Interviewer: The target is a SiaC family regulatory phosphoprotein domain-containing protein from Cytophagales: MKSIFIKQTNKSPEVNFNYDTGELKITGNSLVQNSYEFYTPLLEWIDDYVRAPKAKNTKVYIKVVYFTTDASGFFIKILKRLEQLAMANHLVIIKWYYEEGDVDMRETISMFKSLVPQLNLEPIVVKEVF

The starting minibinder is: SEFLPYLFLKNLLALEGVDISEYSLSQVTDEQFDEVLKKYADLIVKFVKKYGIKDVSKFFPPEEFLSSEEDKKKYEKLKKKLEEFLKKKEEENN

This is the structural model for those sequences.
């Protein structure tokens, strides 16, 4: 199974999913007009990964200041798959970075956390995400 | 925060395979919505209580963004279903 790397653009995040290390990174804002086209390959990669992870542990780093509501649906689908992996006795740690004072993102992460209660989803407050 | 209830419902629908477009309700059947209410009942009740939601319209797109009469009728129907669901859950928990 191959890793995914997608270069960041003004409208889309960088994606770095490393199959060998189990380190999964999404960095940047999601302003793509077609979230289905951008995220479906990532969701399919996650499906394959969670069926047969190579790494012993999975560490996820999310550095996103803004995403569309359509992208939100793909984020929750990815998180739900990772929750199933965590319930199968695989260590999964997800760090979602947000800026101090960004109440909307803090509450959004809290809402995601409520939808995946078995997942270790850690909101990390920083002065600047980027 | 006013955005959060809409995002919450949209995400529940996404988990049930209903990927609605940003301001369209036409893709949601009555049966799919009923299933969401049934399956995620506890989460919905907890969310409403945590954020003190009194007006269920906050879970739906702003009405001014709905362009068709079909969407407006669907909006009113689904809003009524959610209202009745929450009233029934409040009575059961008292």
């Amino acid at each position: 199974m191959k890793s995914i790397f997608i270069k960041q653009t003004n409208k889309s995040p960088e994606v770095n999913f490393n199959y060998d290390t189990g380190e999964l990174k999404i960095t940047g804002n999601s302003l793509v007009q077609n979230s289905y086209e951008f995220y479906t390959p990532l969701l399919e990669w996650i499906d394959d990964y969670v069926r047969a992870p190579k790494a012993k542990n999975t560490k996820v780093y999310i550095k996103v200041v803004y995403f569309t509501t359509d992208a939100s649906g793909f984020f929750i689908k990815i998180l739900k798959r990772l929750e199933q992996l965590a319930m199968a006795n695989h260590l999964v740690i997800i760090k979602w970075y947000y800026e101090e004072g960004d109440v909307d993102m803090r509450e959004t992460i809290s809402m995601f956390k409520s939808l995946v209660p078995q997942l270790n989803l850690e909101p990390i407050v920083v002065k600047e995400v980027f | 925060s006013e955005f959060l209830p809409y995002l919450f419902l949209k995400n529940l629908l996404a988990l049930e395979g209903v990927d609605i477009s940003e301001y369209s309700l036409s893709q949601v059947t009555d049966e799919q919505f009923d299933e969401v209410l049934k399956k995620y009942a506890d989460l919905i009740v907890k969310f409403v209580k945590k954020y003190g939601i009194k007006d269920v319209s906050k879970f739906f797109p702003p009405e001014e963004f709905l362009s068709s009469e079909e969407d407006k009728k669907k909006y009113e129907k689904l809003k009524k279903k959610l209202e009745e669901f929450l009233k029934k859950k409040e009575e059961e928990n008292n």

Designer: All structures and binding effects here are computed, not measured.

Interviewer: The binder's loop residue Glu22 hydrogen-bonds to target Thr69 and sits near the like-charged Asp70. Is E22I a help, a hindrance, or neither for binding?

Designer: A large predicted hindrance. The variant has no reliable placement on the target, so contacts can't explain it, though isoleucine cannot make that hydrogen bond. The starting design remains the reference, our best so far.

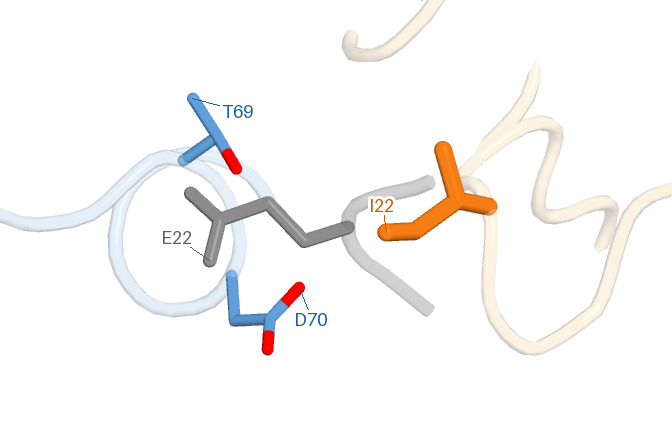
E22I overlaid on the reference pose near Thr69 and Asp70, with the old side chain gray, the new one orange and target residues blue. Dashes in these pictures mark polar contacts in a single prediction; the text follows the consensus of the predictions, so the two can differ.

Interviewer: Leu43, in the binder's second helix, grazes target Ser114 and Leu115. With L43H, would the complex be more or less stable?

Designer: About equally stable, as modelled. Histidine rests against Leu115, but binder Phe3 and Glu22 lose contacts with target Thr69, perhaps cancelling any gain. The reference stands.

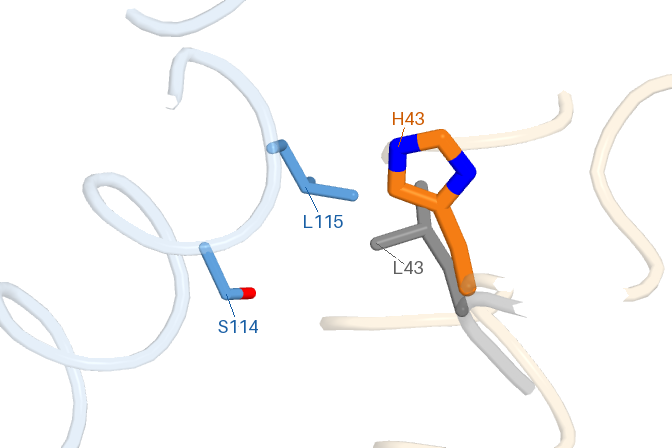
L43H beside target Ser114 and Leu115.

Interviewer: Lys10, in the binder's first helix, lies against target Thr69 and Asp70, with a hydrogen bond and a salt bridge respectively. K10Y: keep or toss?

Designer: Keep; predicted binding improves, and this becomes the reference. Tyrosine gives up both polar bonds but still covers both residues. Its ring may suit that surface better, although contacts also shift elsewhere.

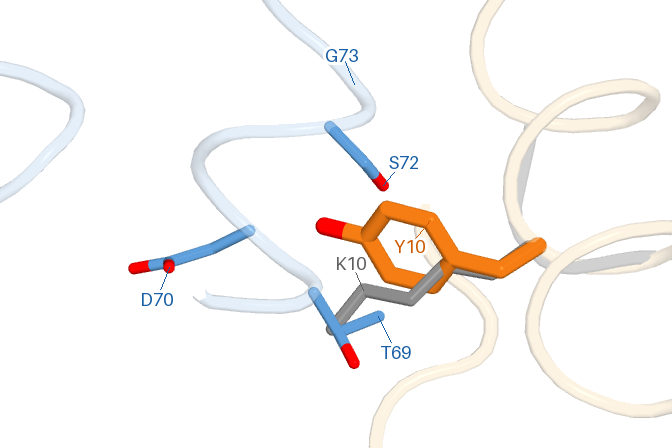
K10Y with target Thr69, Asp70, Ser72 and Gly73.

Interviewer: Next door, binder Asn11 hydrogen-bonds to target Ser72 and the Gly73 backbone, and touches Ile76 and Phe112. How does N11G affect affinity?

Designer: Predicted affinity decreases. Glycine only brushes target Ile76 and Leu115. Losing the side chain's hydrogen bonds and packing probably matters, and glycine also tends to loosen helices.

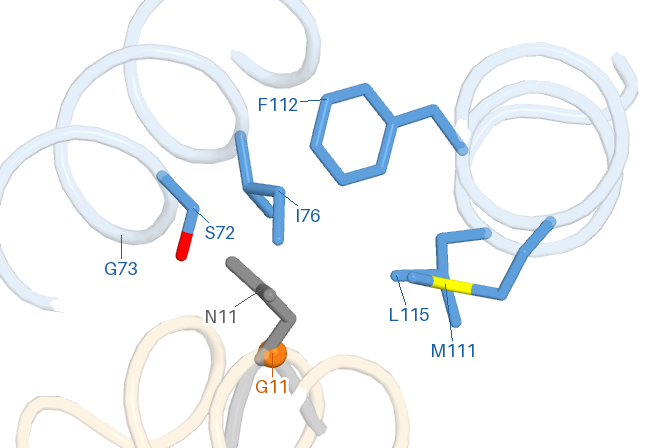
N11G among target Ser72, Gly73, Ile76, Phe112 and Leu115.

Interviewer: Besides Asn11's contacts, binder Leu12 meets target Leu115, and binder Leu43 meets target Ser114. What is your verdict on N11F+L12S+L43N?

Designer: A major hindrance, by prediction. Phe11 reaches a hydrophobic target patch including Ile76, Met111 and Phe112, and Asn43 hydrogen-bonds to Ser114. But Asn11's bonds vanish, Ser12 has no lasting contact, and binder Tyr6 and Leu7 leave target Thr69. No single swap can be blamed.

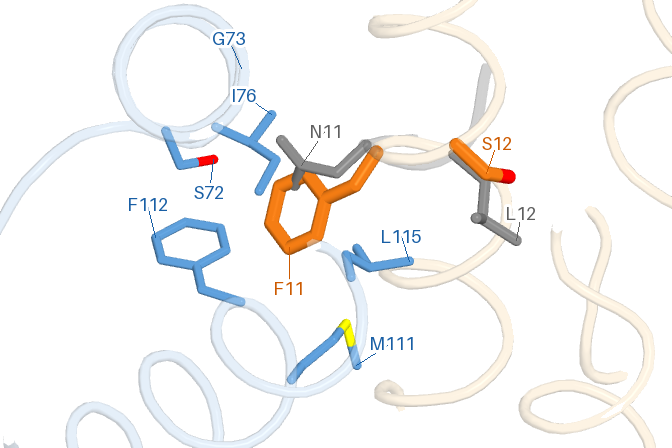
N11F and L12S near target Ser72, Ile76, Met111, Phe112 and Leu115.

Interviewer: Leu7, in the binder's first helix, nestles against target Thr69, Thr108 and Met111. Would L7D make the complex more or less stable?

Designer: Far less stable in the prediction, with no dependable binding arrangement. Burying a charge where leucine met largely nonpolar surfaces is probably costly.

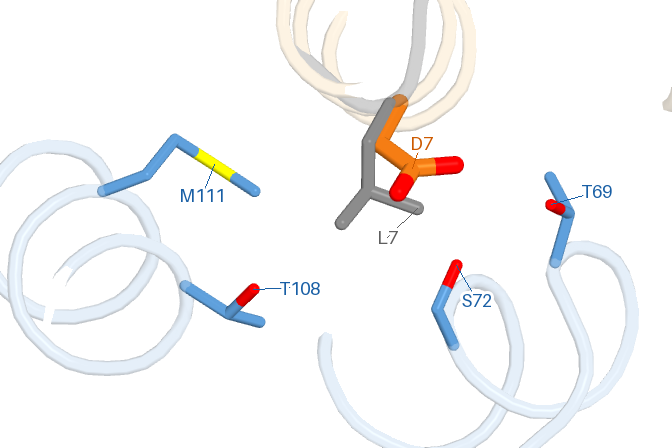
L7D overlaid on the reference pose, with target Thr69, Ser72, Thr108 and Met111.

Interviewer: L7V puts a smaller hydrophobic residue in the same spot. Keep or toss?

Designer: Toss; computed binding worsens. Valine holds target Met111 but loses both threonines, suggesting it is too short to span the site.

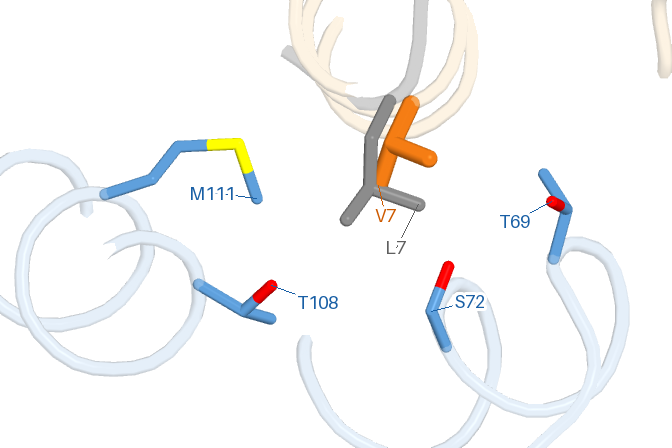
L7V facing target Thr69, Ser72, Thr108 and Met111.

Interviewer: Return to binder Asn11, bonded to target Ser72 and Gly73. Evaluate the effect of N11D on affinity.

Designer: Expected affinity falls sharply, and no convincing pose emerges. Aspartate is about the same size, but its side chain cannot donate a hydrogen bond, and its charge probably sits badly beside target Ile76 and Phe112.

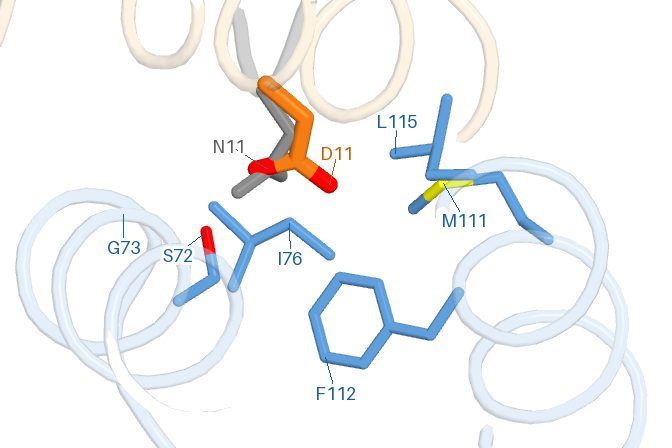
N11D overlaid on the reference pose, near target Ser72, Gly73, Ile76 and Phe112.

Interviewer: Binder Leu7 spans target Thr69, Thr108 and Met111; in the second helix, Leu43 touches target Ser114 and Phe47 skims Met111. Does L7Q+L43N+F47L help or hinder?

Designer: It is predicted to hinder greatly, leaving the binder's placement uncertain. A polar residue at position 7 is a plausible cause, but the three swaps can't be separated.

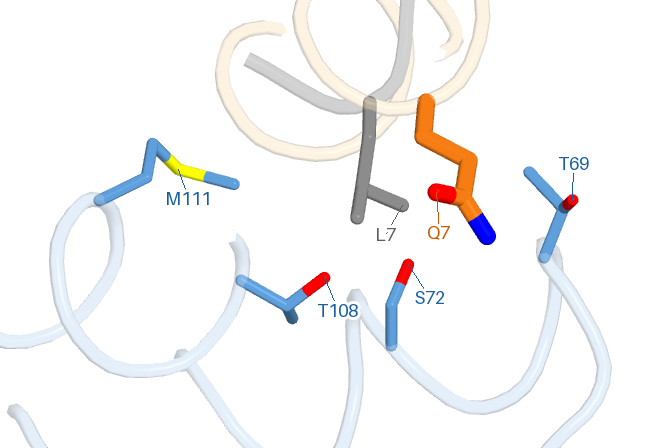
L7Q with target Thr69, Ser72, Thr108 and Met111.

Interviewer: Ala14, in the binder's first helix, scarcely reaches target Gly73 and Lys77. Is the complex more or less stable with A14T?

Designer: About equally stable, as computed, so alanine stays. Threonine fits against target Gly73, Ile76 and Lys77, but losses elsewhere, including binder Ser1's backbone bond to target Asp104, may offset that.

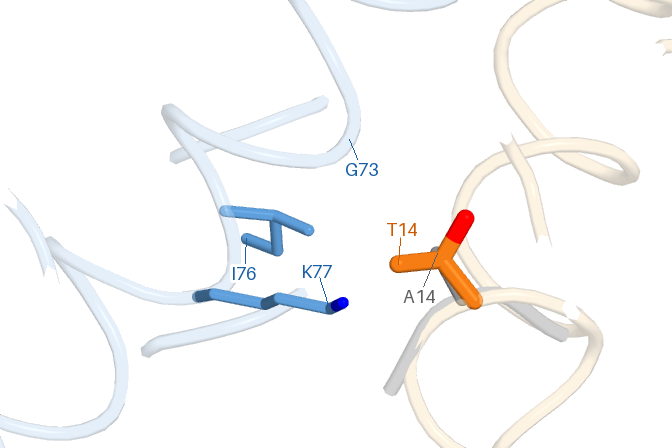
A14T beside target Gly73, Ile76 and Lys77.

Interviewer: Binder Leu4 leans on target Glu107, Leu7 on the threonines and Met111, and Asn11 bonds to target Ser72 and Gly73. L4F+L7M+N11A: keep or toss?

Designer: Toss; modelled binding is much worse. Phe4 adds target Thr108 and Met111, Met7 shifts toward target Phe67 and Ser72, and Ala11 retains only target Ile76. Binder Tyr10 also leaves target Asp70. The lost hydrogen bonds may contribute, but no swap is isolated.

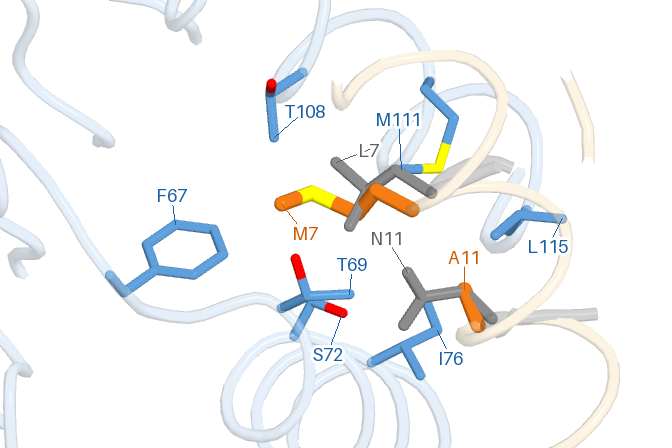
N11A and L7M among target Phe67, Thr69, Ser72, Ile76, Thr108 and Met111.

Interviewer: Binder Ala14 still only grazes target Gly73 and Lys77. What does A14I do to affinity?

Designer: Predicted affinity increases, and A14I joins K10Y in the reference. Isoleucine meets target Gly73, Ile76 and Lys77, as threonine does, but its larger, nonpolar side chain probably covers them better. Binder Tyr51 also gains a hydrogen bond to target Glu107.

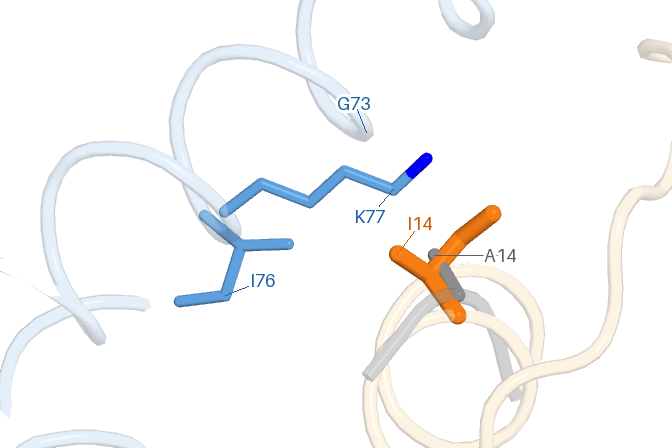
A14I beside target Gly73, Ile76 and Lys77.

Interviewer: Binder Tyr10 lies over target Thr69 and Asp70. Your verdict on going back with Y10K?

Designer: A hindrance to predicted binding. Lysine restores the Asp70 salt bridge but loses the packing. An exposed charge pair competes with water, so it may be worth less than the ring's coverage.

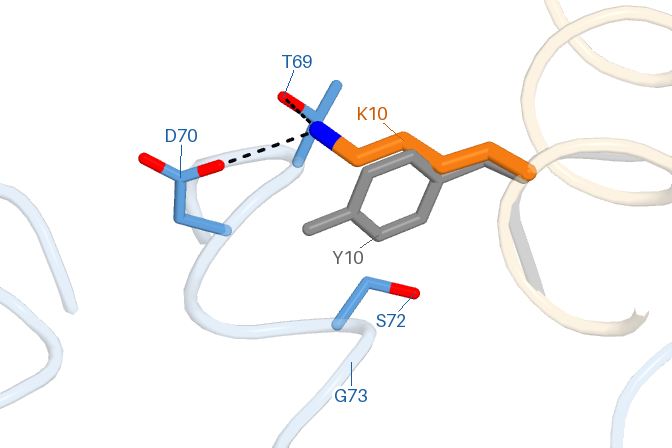
Y10K with target Thr69, Asp70, Ser72 and Gly73.

Interviewer: Lys50, in the binder's second helix, lightly touches target Glu107 and Ser110. Would K50R leave the complex more or less stable?

Designer: Predicted stability is about equal, so lysine stays. Arginine forms a salt bridge with Glu107, which perhaps only repays the cost of shedding water.

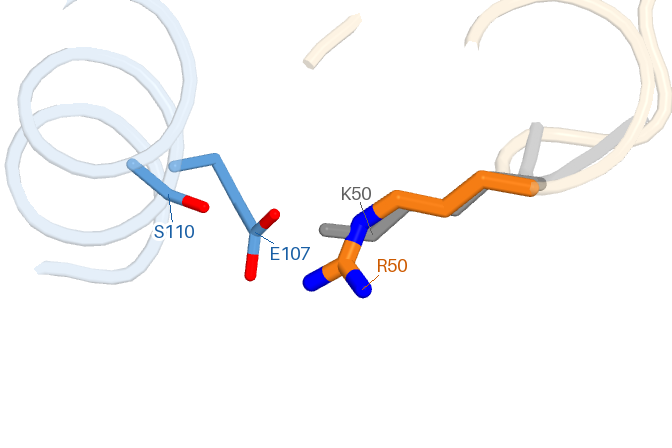
K50R near target Glu107 and Ser110.

Interviewer: Binder Leu7 now rests on target Thr69 and Met111. L7K: keep or toss?

Designer: Toss; expected binding worsens greatly. Lysine retains only Met111. Together with L7D, this suggests the site tolerates neither charge.

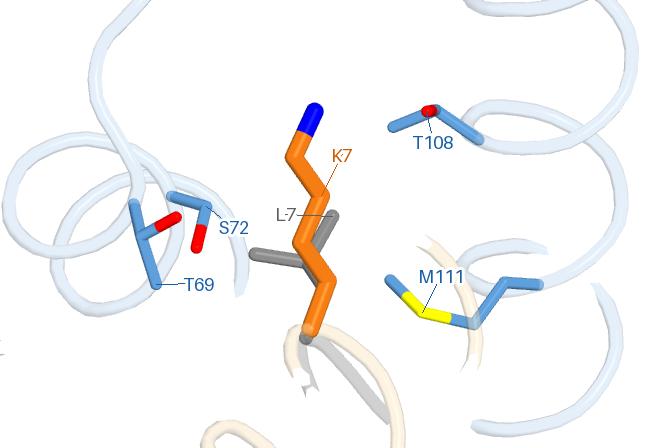
L7K facing target Thr69, Ser72, Thr108 and Met111.

Interviewer: Binder Phe3 brushes target Thr69, while binder Tyr6 and Leu7 press against it, Leu7 also reaching Met111. Evaluate F3Y+Y6F+L7M.

Designer: No discernible effect on computed affinity, so the reference holds. Tyr3 makes no persistent contact, Phe6 keeps Thr69, and Met7 adds target Phe67 and Ser72 to leucine's partners. A long, uncharged, hydrophobic side chain seems acceptable there, at least in this combination.

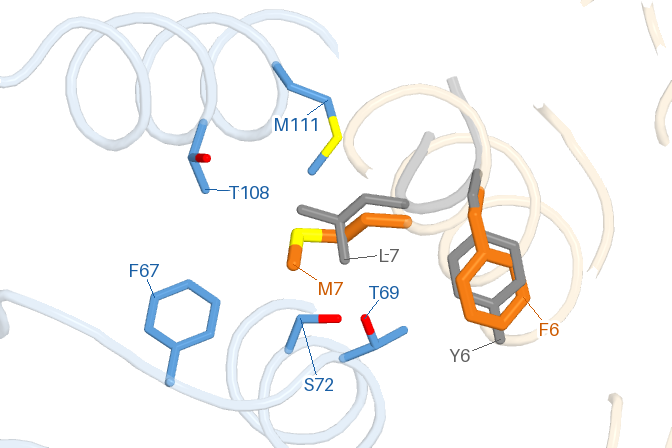
L7M and Y6F with target Phe67, Thr69, Ser72, Thr108 and Met111.

Interviewer: Lys58, in a binder loop, has no regular contact with the target. Is K58S a help, a hindrance, or neither?

Designer: Neither, really, by prediction, and it isn't kept. Serine doesn't engage the target either, presumably because the position is too far away.

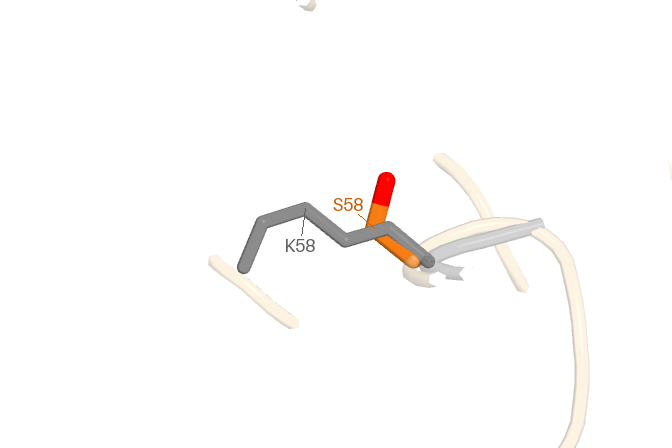
K58S, with no target residue near enough to draw.

Interviewer: Binder Tyr10 covers target Thr69 and Asp70, Asn11 bonds to target Ser72 and touches Ile76, and the binder's loop residue Ser21 has no settled partner. With Y10K+N11G+S21Y, is the complex more or less stable?

Designer: More stable, as modelled, and all three are kept. Lys10 forms a salt bridge with Asp70, while Gly11 hardly meets the target. Tyr21 hydrogen-bonds to target Asn34 and the Tyr36 backbone, and lies against Tyr36, Asp70 and Phe74. Since Y10K and N11G each fare worse alone, that new patch plausibly compensates. But S21Y is never tried alone, so the credit belongs to the combination.

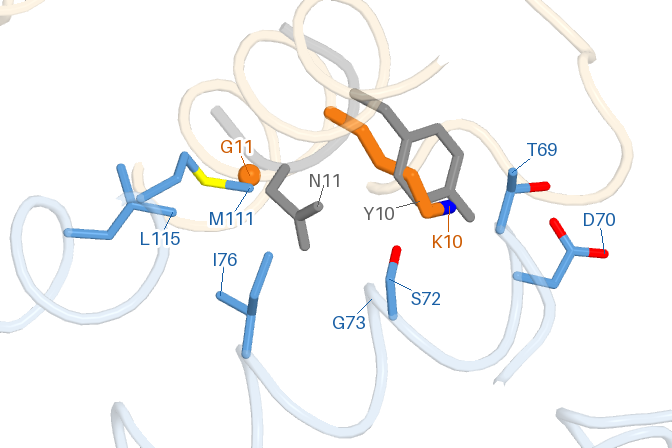
Y10K and N11G among target Thr69, Asp70, Ser72, Ile76 and Leu115.

Interviewer: Which design is best overall?

Designer: That variant, which is predicted to bind far better than the start. With position 10 back to lysine, its net change is N11G+A14I+S21Y: SEFLPYLFLKGLLILEGVDIYEYSLSQVTDEQFDEVLKKYADLIVKFVKKYGIKDVSKFFPPEEFLSSEEDKKKYEKLKKKLEEFLKKKEEENN

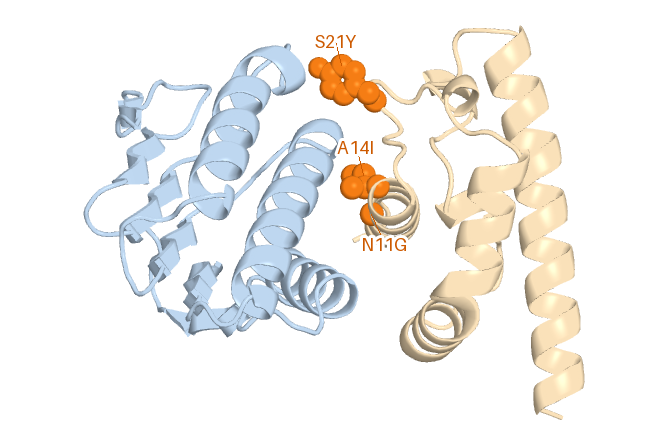
The whole final complex, with the target pale blue, the binder pale orange and side chains that differ from the start as orange spheres.

Interviewer: What does this target want from a binder?

Designer: The predictions favor a first helix with a hydrophobic face, where binder Leu4, Leu7, Phe8, Leu12, Ile14 and Leu15 cover the target around Thr69, Ile76, Met111 and Leu115. Position 7 suits leucine, or possibly methionine, and position 14 a bulky nonpolar residue such as isoleucine.

Among single swaps, tyrosine beats lysine at binder position 10, and hydrogen-bonding asparagine beats glycine and aspartate at 11. Lysine and glycine come out ahead there only together with Tyr21, whose ring and hydroxyl can offer packing and hydrogen bonds around target Asn34, Tyr36 and Phe74.

The predictions argue against a charged or shorter residue at 7, aspartate at 11, and isoleucine in place of Glu22. The swaps tried alone at 43, 50 and 58 make little difference, even when they add a contact or a salt bridge.